# Mutating a helical minibinder against a leucine-rich repeat protein

The target is an Alienimonas protein with two leucine-rich repeats, possibly one domain of a larger chain.

Target sequence: MPTAVLFAAVLLAFQEPSSGEPPQVPPLSDADRAAIAAVEALGGQVVQRAQNDARLDVSFHLGDVELTAKHLDALVPLADRLHELNLRGTPFDDGLSRKLTLLTNLRKLHLEGTKIGDAALVPVGTLERLEYLNLYGTKVTDAGLKNLRGLVALRSLYVWDTAVTTAGALALMKDLPEVQIVGVDLPPAPRTPLNAPKPAPETAPEEDQE

Starting binder, 78 residues: MTLEESRREFRRRSGNEELLDLMEAVIERGAEEEFERLKKAAFKFLKENSDSPDYDELQEIIFEMLQEAQKKVRRKRQ

Structure prediction before any mutation:
């Protein structure tokens, strides 16, 4: 029983952000509110994650926003607290993608249906805290996926309707054993039902625990 | 959530019985051509519902269902 107790304590400490104590950032300052207003004036939606979590989720996917560099530049004053960025369906492209490198605290990035290809994954690959990346309906290929090999926090990667193949996904999973890649024909994980952030089942080929 | 709970939630949010019927057919028979029709219908649904307030939830459910259907097609081929 003592070993099981120690194991549970370690697991609870590792899971701290999911329990109800959100990650702490300072409350919004007046400068933050001005930056939020500037984003909203450009057609962005800004949502605070919770009353006691002043991290921000920003979306430009509504309102037919003609996304340009100024939209992404407007996020920079908020970069430290920006948790999620949703660019789904916007004309975001490879030329704009370098603007993402300053948003170093991003954990979720939605790029579904944008105009990106492999080149955009170079700056995306610098977002080391990224946990969720959605590439559905983009022109990404196996070559682009190689740029994500350093994203050690990545848990969910969606690649439906892209040129990514099983081979490219398996190659990335060797570098990122905990990523779940959705949208390619992978061998089944022995125990993973649904929604599990799972290390790549092929990185430990005889480990049923994966 | 279970696959059955995901199907129930999709039905509740979308009312789209056609997509669910096609999903059930692929799950039961594992036919490649039915899976291709399922994928086309699913991607069309997501495009037509891109402005839905439930889009992220609907997409997640659809992608889970597609992944399960793909497993059935692979097993049938083997």
């Amino acid at each position: 029983m003592p070993t099981a107790v120690l194991f549970a304590a370690v697991l609870l400490a590792f899971q701290e952000p999911s329990s109800g104590e959100p990650p702490q950032v300072p409350p919004l300052s007046d400068a933050d509110r001005a930056a939020i207003a500037a984003v909203e004036a450009l057609g962005g939606q800004v949502v605070q994650r919770a009353q006691n979590d002043a991290r921000l989720d920003v979306s430009f996917h509504l309102g037919d926003v003609e996304l340009t560099a100024k939209h992404l530049d407007a996020l920079v004053p908020l970069a430290d607290r920006l948790h999620e960025l949703n660019l789904r369906g916007t004309p975001f492209d490879d030329g704009l993608s370098r603007k993402l490198t300053l948003l170093t605290n991003l954990r979720k990035l939605h790029l579904e249906g944008t105009k990106i290809g492999d080149a955009a994954l170079v700056p995306v690959g610098t977002l080391e805290r990224l946990e969720y990346l959605n590439l559905y309906g983009t022109k990404v290929t196996d070559a682009g996926l190689k740029n994500l090999r350093g994203l050690v926090a990545l848990r969910s990667l969606y690649v439906w309707d892209t040129a990514v193949t099983t081979a490219g996904a398996l190659a990335l999973m060797k570098d990122l054993p905990e990523v779940q890649i959705v949208g390619v024909d992978l061998p089944p994980a022995p125990r993973t039902p649904l929604n599990a952030p799972k290390p790549a089942p092929e990185t430990a080929p005889e480990e049923d625990q994966e | 959530m279970t696959l059955e709970e995901s199907r129930r939630e999709f039905r509740r949010r979308s009312g789209n019985e056609e997509l669910l019927d096609l999903m059930e057919a692929v799950i039961e028979r594992g036919a490649e051509e039915e899976f291709e029709r399922l994928k086309k219908a699913a991607f069309k649904f997501l495009k037509e519902n891109s402005d839905s307030p439930d889009y992220d939830e609907l997409q997640e459910i659809i992608f889970e269902m597609l992944q399960e259907a793909q497993k059935k097609v692979r097993r049938k081929r083997q």

The target's site combines strands and loops, with an aromatic patch (Tyr136, Tyr158, Trp160) and polar residues including Arg88, Glu112, Asn134 and Asp185. The binder meets it mainly through helices 3 and 4.

All structures and binding effects here are computed predictions, not experimental findings. Every mutation is in the binder, and each candidate is compared with the baseline, the best design so far.

## Phenylalanine 43 to isoleucine, leucine 66 to glutamine

What follows from changing these two hydrophobic residues?

Result: The candidate ranks far lower, with no reliable binding pose. In the baseline, both residues rest against target Trp160, and Phe43 also meets target Tyr136 and Asp161. Smaller isoleucine and polar glutamine probably cover this surface poorly.

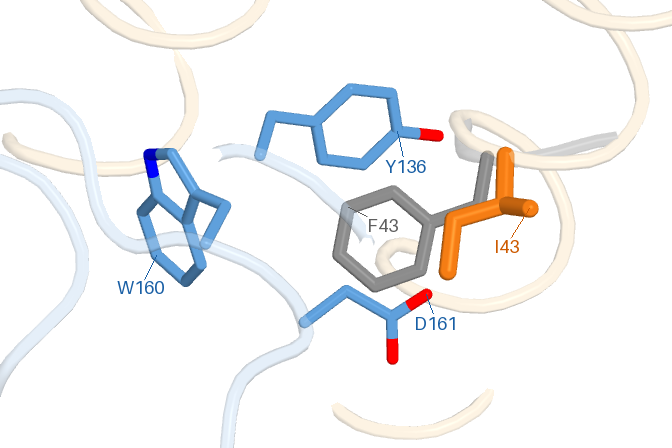
Phenylalanine 43 to isoleucine, overlaid on the earlier pose, with the old side chain gray, the new orange, and target Tyr136, Trp160 and Asp161 blue. Dashes in these pictures mark polar contacts in a single prediction; the text counts only contacts that most of the models share.

## Lysine 71 to glutamate, lysine 72 to alanine

Does replacing two lysines on helix 4 matter?

Result: The pair is predicted to be helpful and enters the baseline. Neither lysine has a lasting target contact. In the shifted pose, Glu71 lies against target Pro188, while Ala72 stays free. Either the added contact or the reduced positive charge could contribute.

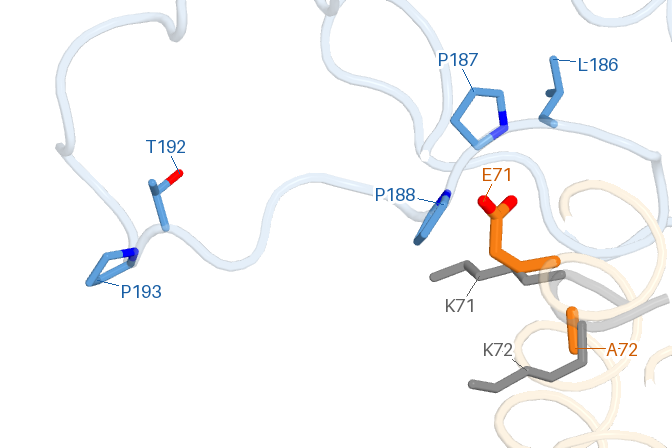
Lysine 71 to glutamate and lysine 72 to alanine, with target Pro187 and Pro188.

## Glutamine 59 to threonine, arginine 74 to methionine

How do a shorter polar residue and an uncharged one fare?

Result: They are computed to be strongly unfavorable, and no dependable pose emerges. Baseline Gln59 hydrogen-bonds to target Glu112 and Asn134, which threonine may be too short to reach. Methionine cannot reproduce Arg74's salt bridge with target Asp185.

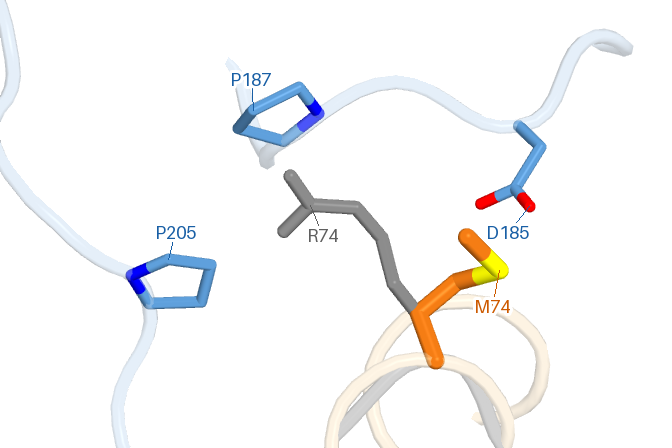
Arginine 74 to methionine, overlaid on the earlier pose, with target Asp185 and Pro187.

## Glutamate 71 to leucine, arginine 74 to leucine, glutamine 78 to methionine

What does a more hydrophobic C-terminal end do?

Result: It ranks lower. Leu71 only grazes target Pro188, where glutamate packed. Leu74 exchanges the salt bridge to target Asp185 for contact with Leu186 and keeps Pro187, while Met78 finds no partner. The new packing may be too little to repay the losses.

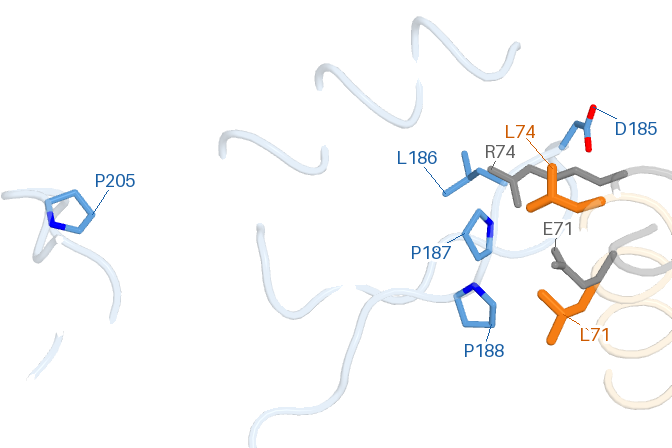
Arginine 74 to leucine and glutamate 71 to leucine, with target Asp185 through Pro188.

## Aspartate 56 to glutamate, glutamine 59 to glutamate, glutamine 67 to aspartate

How does the site respond to more acidic side chains?

Result: These mutations are predicted to destabilize the complex greatly. Glu56 gains a hydrogen bond to target Asn86, and Asp67 makes little contact. Glu59 still bonds to target Asn134 but puts a negative charge beside target Glu112, probably turning a hydrogen bond into repulsion.

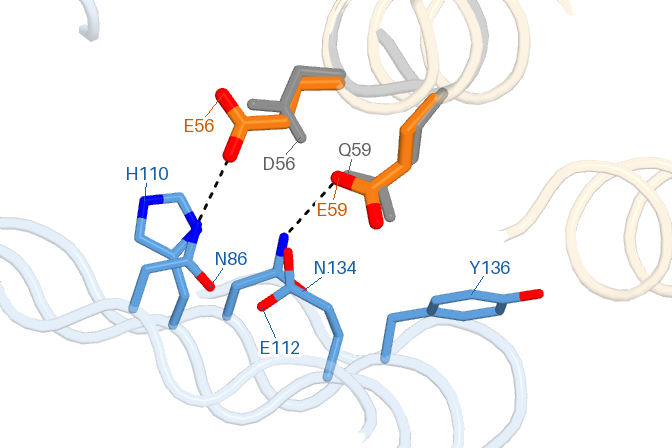
Glutamine 59 to glutamate and aspartate 56 to glutamate, with target Asn86, Glu112 and Asn134 and the old binder overlaid on the new pose.

## Glutamate 28 to asparagine, tyrosine 55 to tryptophan

What happens with one less charge and a larger ring?

Result: This candidate ranks much lower. Position 28 stays off the interface. Trp55 lies against target Arg88 as tyrosine does, but the binder shifts and its Gln59 loses the bond to target Glu112. The bulkier ring may be displacing that interaction.

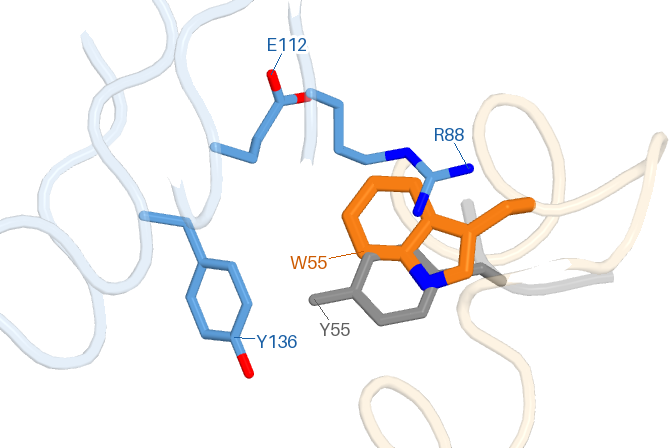
Tyrosine 55 to tryptophan, with target Arg88, Glu112 and Tyr136.

## Leucine 46 to valine, serine 50 to alanine, arginine 74 to methionine

What is the combined effect of these scattered mutations?

Result: They are predicted to be very harmful, leaving the pose uncertain. In the baseline, Leu46 touches target Tyr136, the Ser50 backbone bonds to target Arg88, and Arg74 pairs with target Asp185. Disturbing any of these could contribute.

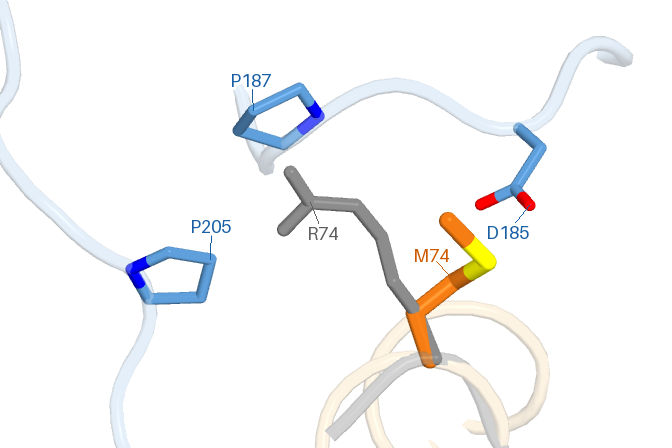
Arginine 74 to methionine, placed on the earlier pose beside target Asp185 and Pro187.

## Phenylalanine 43 to tyrosine, arginine 74 to tryptophan

What do an added hydroxyl and an indole ring change?

Result: The pair is expected to enhance affinity and is carried forward. Tyr43 keeps the ring's contacts and adds a hydrogen bond to the backbone of target Asp161. Trp74 gives up the salt bridge but spreads across target Leu186, Pro187 and Pro188, a nonpolar stretch that plausibly suits a broad ring. Binder Gln70 also gains a hydrogen bond to target Asp185.

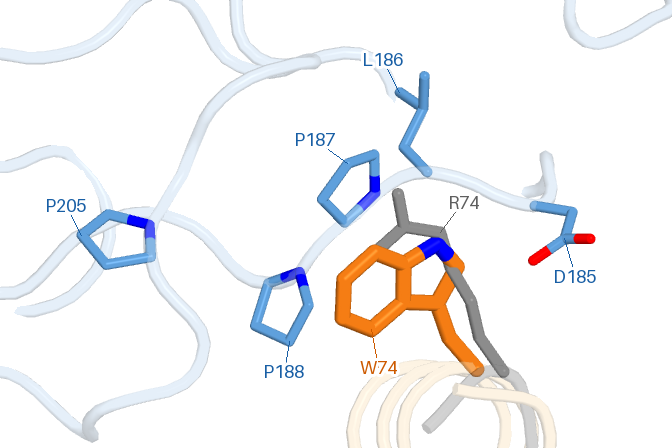
Arginine 74 to tryptophan, with target Asp185 through Pro188.

## Glutamine 59 to alanine, arginine 75 to tryptophan

How does shrinking one side chain and enlarging another turn out?

Result: The combination is computed to be unfavorable. Trp75 settles onto target Pro188, which arginine only brushes, and several contacts form elsewhere. However, Ala59 cannot bond to target Glu112 or Asn134, and binder Tyr43 leaves target Trp160. These losses apparently outweigh the gains.

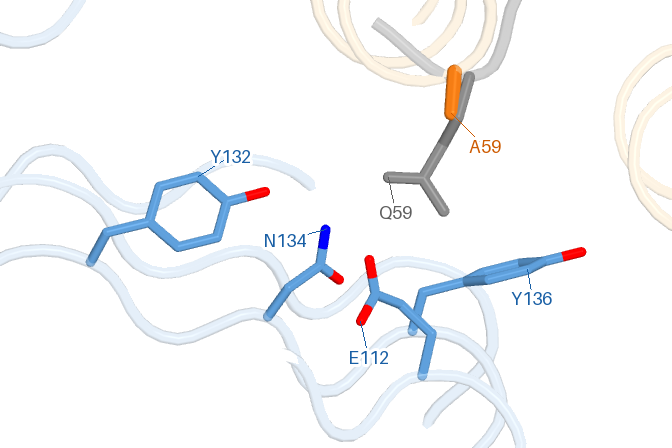
Glutamine 59 to alanine, with target Glu112 and Asn134.

## Leucine 22 to glutamate, glutamate 24 to leucine, alanine 25 to arginine

Does reworking helix 2 make a difference?

Result: The candidate ranks higher and becomes the baseline. The pose shifts, but none of these positions steadily touches the target before or after, so their contacts do not explain the gain.

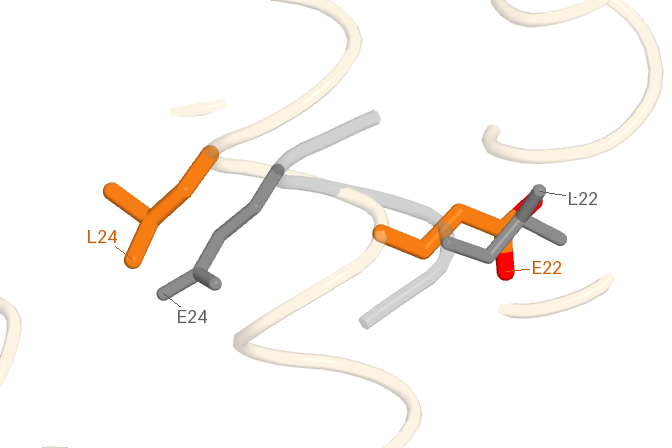
Leucine 22 to glutamate and glutamate 24 to leucine, with no target residue near enough to show.

## Glutamate 64 to aspartate, glutamate 71 to lysine

What if one acid shortens and another reverts to lysine?

Result: Affinity is expected to fall sharply. Position 64 has no steady partner either way. In the current baseline, Glu68 and Glu71 both form salt bridges with target Arg191. Lys71 still touches target Pro188, but both bridges vanish, suggesting that negative charge matters here.

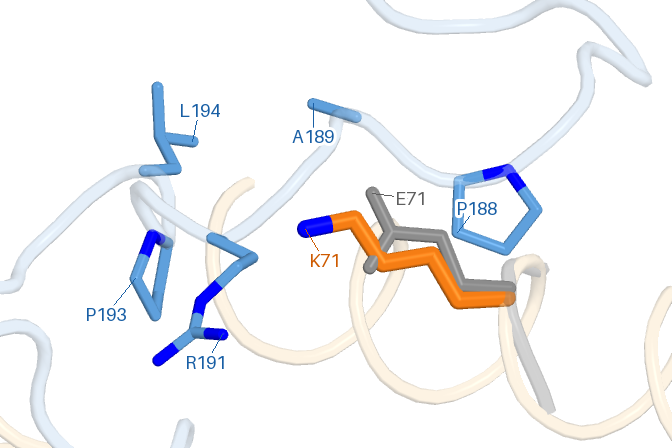
Glutamate 71 to lysine, with target Pro188 and Arg191.

## Phenylalanine 63 to methionine, glutamate 68 to methionine

How does methionine serve at these positions?

Result: The pair ranks far lower. Met63 still meets target Tyr136, Tyr158 and Trp160, though a flexible chain may fit them less well than a flat ring. Met68 loses the salt bridge to target Arg191. New hydrogen bonds to target Trp160 and Gly183 evidently do not compensate.

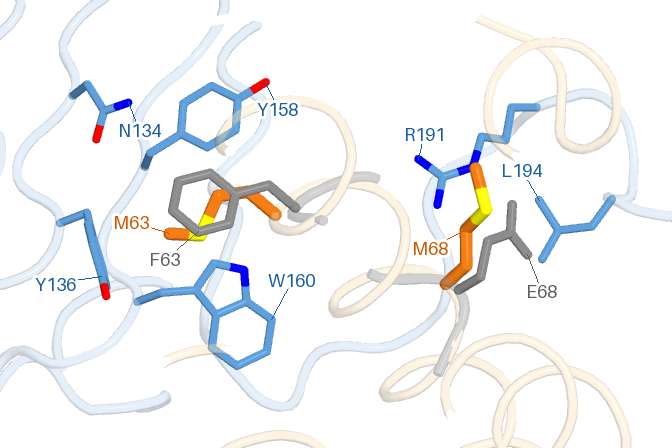
Phenylalanine 63 to methionine and glutamate 68 to methionine, with target Tyr136, Tyr158, Trp160 and Arg191.

## Tyrosine 43 to phenylalanine, serine 50 to glycine

What comes of removing two hydroxyl groups?

Result: The mutations are predicted to be harmful. Phe43 keeps its packing but loses the bond to target Asp161. Gly50 retains the backbone bond to target Arg88, though it may loosen the loop. Binder Asp56 also loses a salt bridge to target Arg88, and binder Gln70 its bond to target Asp185.

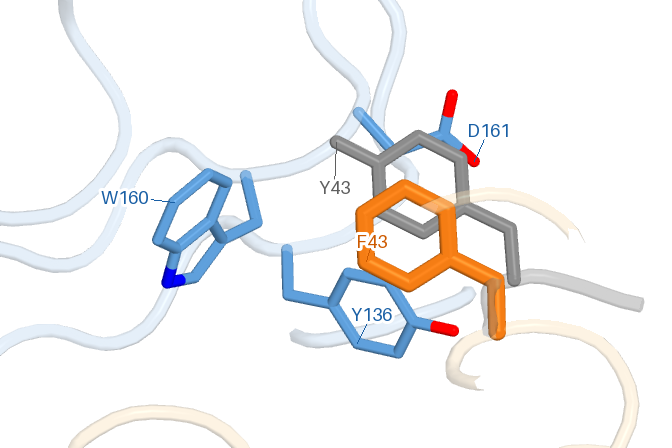
Tyrosine 43 to phenylalanine, with target Tyr136, Trp160 and Asp161.

## Threonine 2 to leucine, tyrosine 55 to glutamine, aspartate 56 to tyrosine

What if the tyrosine moves one place, alongside an N-terminal mutation?

Result: This set is computed to be highly unfavorable. Gln55 bonds to target His61 and Arg88, Tyr56 bonds to target Asn86, and Leu2 grazes target Asn195. Yet target Arg88 loses its links to binder Asp56 and Ser50, and binder Gln59 trades target Asn134 for Arg88. The earlier network seems to fit better.

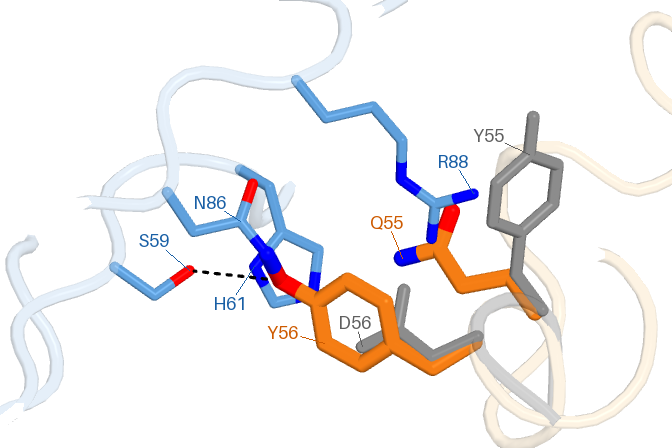
Aspartate 56 to tyrosine and tyrosine 55 to glutamine, with target His61, Asn86 and Arg88 and the old binder overlaid on the new pose.

## Phenylalanine 63 to asparagine, glutamine 67 to histidine

How do these polar replacements in helix 4 fare?

Result: They rank much lower and yield no trustworthy pose. Baseline Phe63 sits on the target's aromatic patch, and Gln67 on target Val182. Small, polar asparagine probably leaves the patch poorly covered, while histidine's share is unknown.

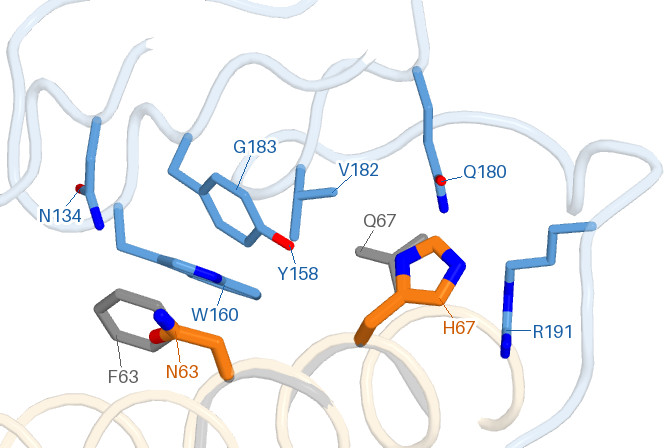
Phenylalanine 63 to asparagine and glutamine 67 to histidine, overlaid on the earlier pose, with target Tyr158, Trp160 and Val182.

## Leucine 3 to isoleucine, glutamate 60 to aspartate, phenylalanine 63 to tryptophan

What happens when each mutation stays within its chemical class?

Result: Together they are predicted to destabilize the complex strongly. Ile3 stays free and Asp60 hardly reaches target Tyr132. Trp63 keeps all three aromatic partners, but binder Gln70 loses its bond to target Asp185 and binder Trp74 leaves target Leu186. The larger ring may push helix 4 out of place.

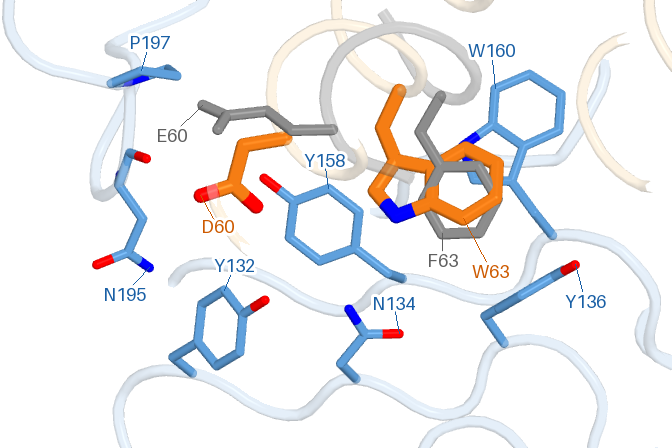
Phenylalanine 63 to tryptophan and glutamate 60 to aspartate, with target Tyr132, Tyr136, Tyr158 and Trp160.

## The final design

The best design carries Glu22, Leu24, Arg25, Tyr43, Glu71, Ala72 and Trp74. It ranks far higher than the start, with a confidently predicted interface.

Final sequence: MTLEESRREFRRRSGNEELLDEMLRVIERGAEEEFERLKKAAYKFLKENSDSPDYDELQEIIFEMLQEAQEAVWRKRQ

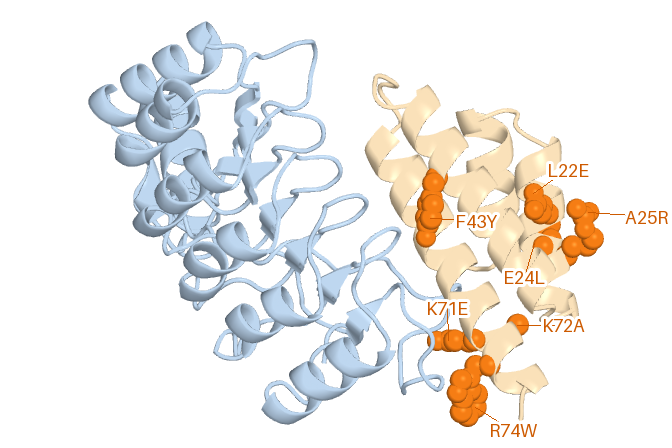
The final complex, with the target pale blue, the binder pale orange and side chains that differ from the start as orange spheres.

## What this target wants from a binder

Because the mutations come in groups, individual preferences are inferences. The predictions favor covering the target's aromatic patch with binder Phe63, Tyr43, Leu46 and Leu66, and its Leu186 to Pro188 loop with a broad ring such as binder Trp74.

Around this packing, they favor matched polar groups on the binder: neutral Gln59 for target Glu112 and Asn134, Gln70 for target Asp185, and acidic Glu68 and Glu71 for target Arg191. Binder Tyr55, Asp56 and the Ser50 backbone together engage target Arg88.

The predictions argue against shrinking or enlarging binder Phe63, shortening or charging Gln59, replacing Tyr55, and removing the acids at 68 and 71. New contacts tend not to help when they disrupt this arrangement.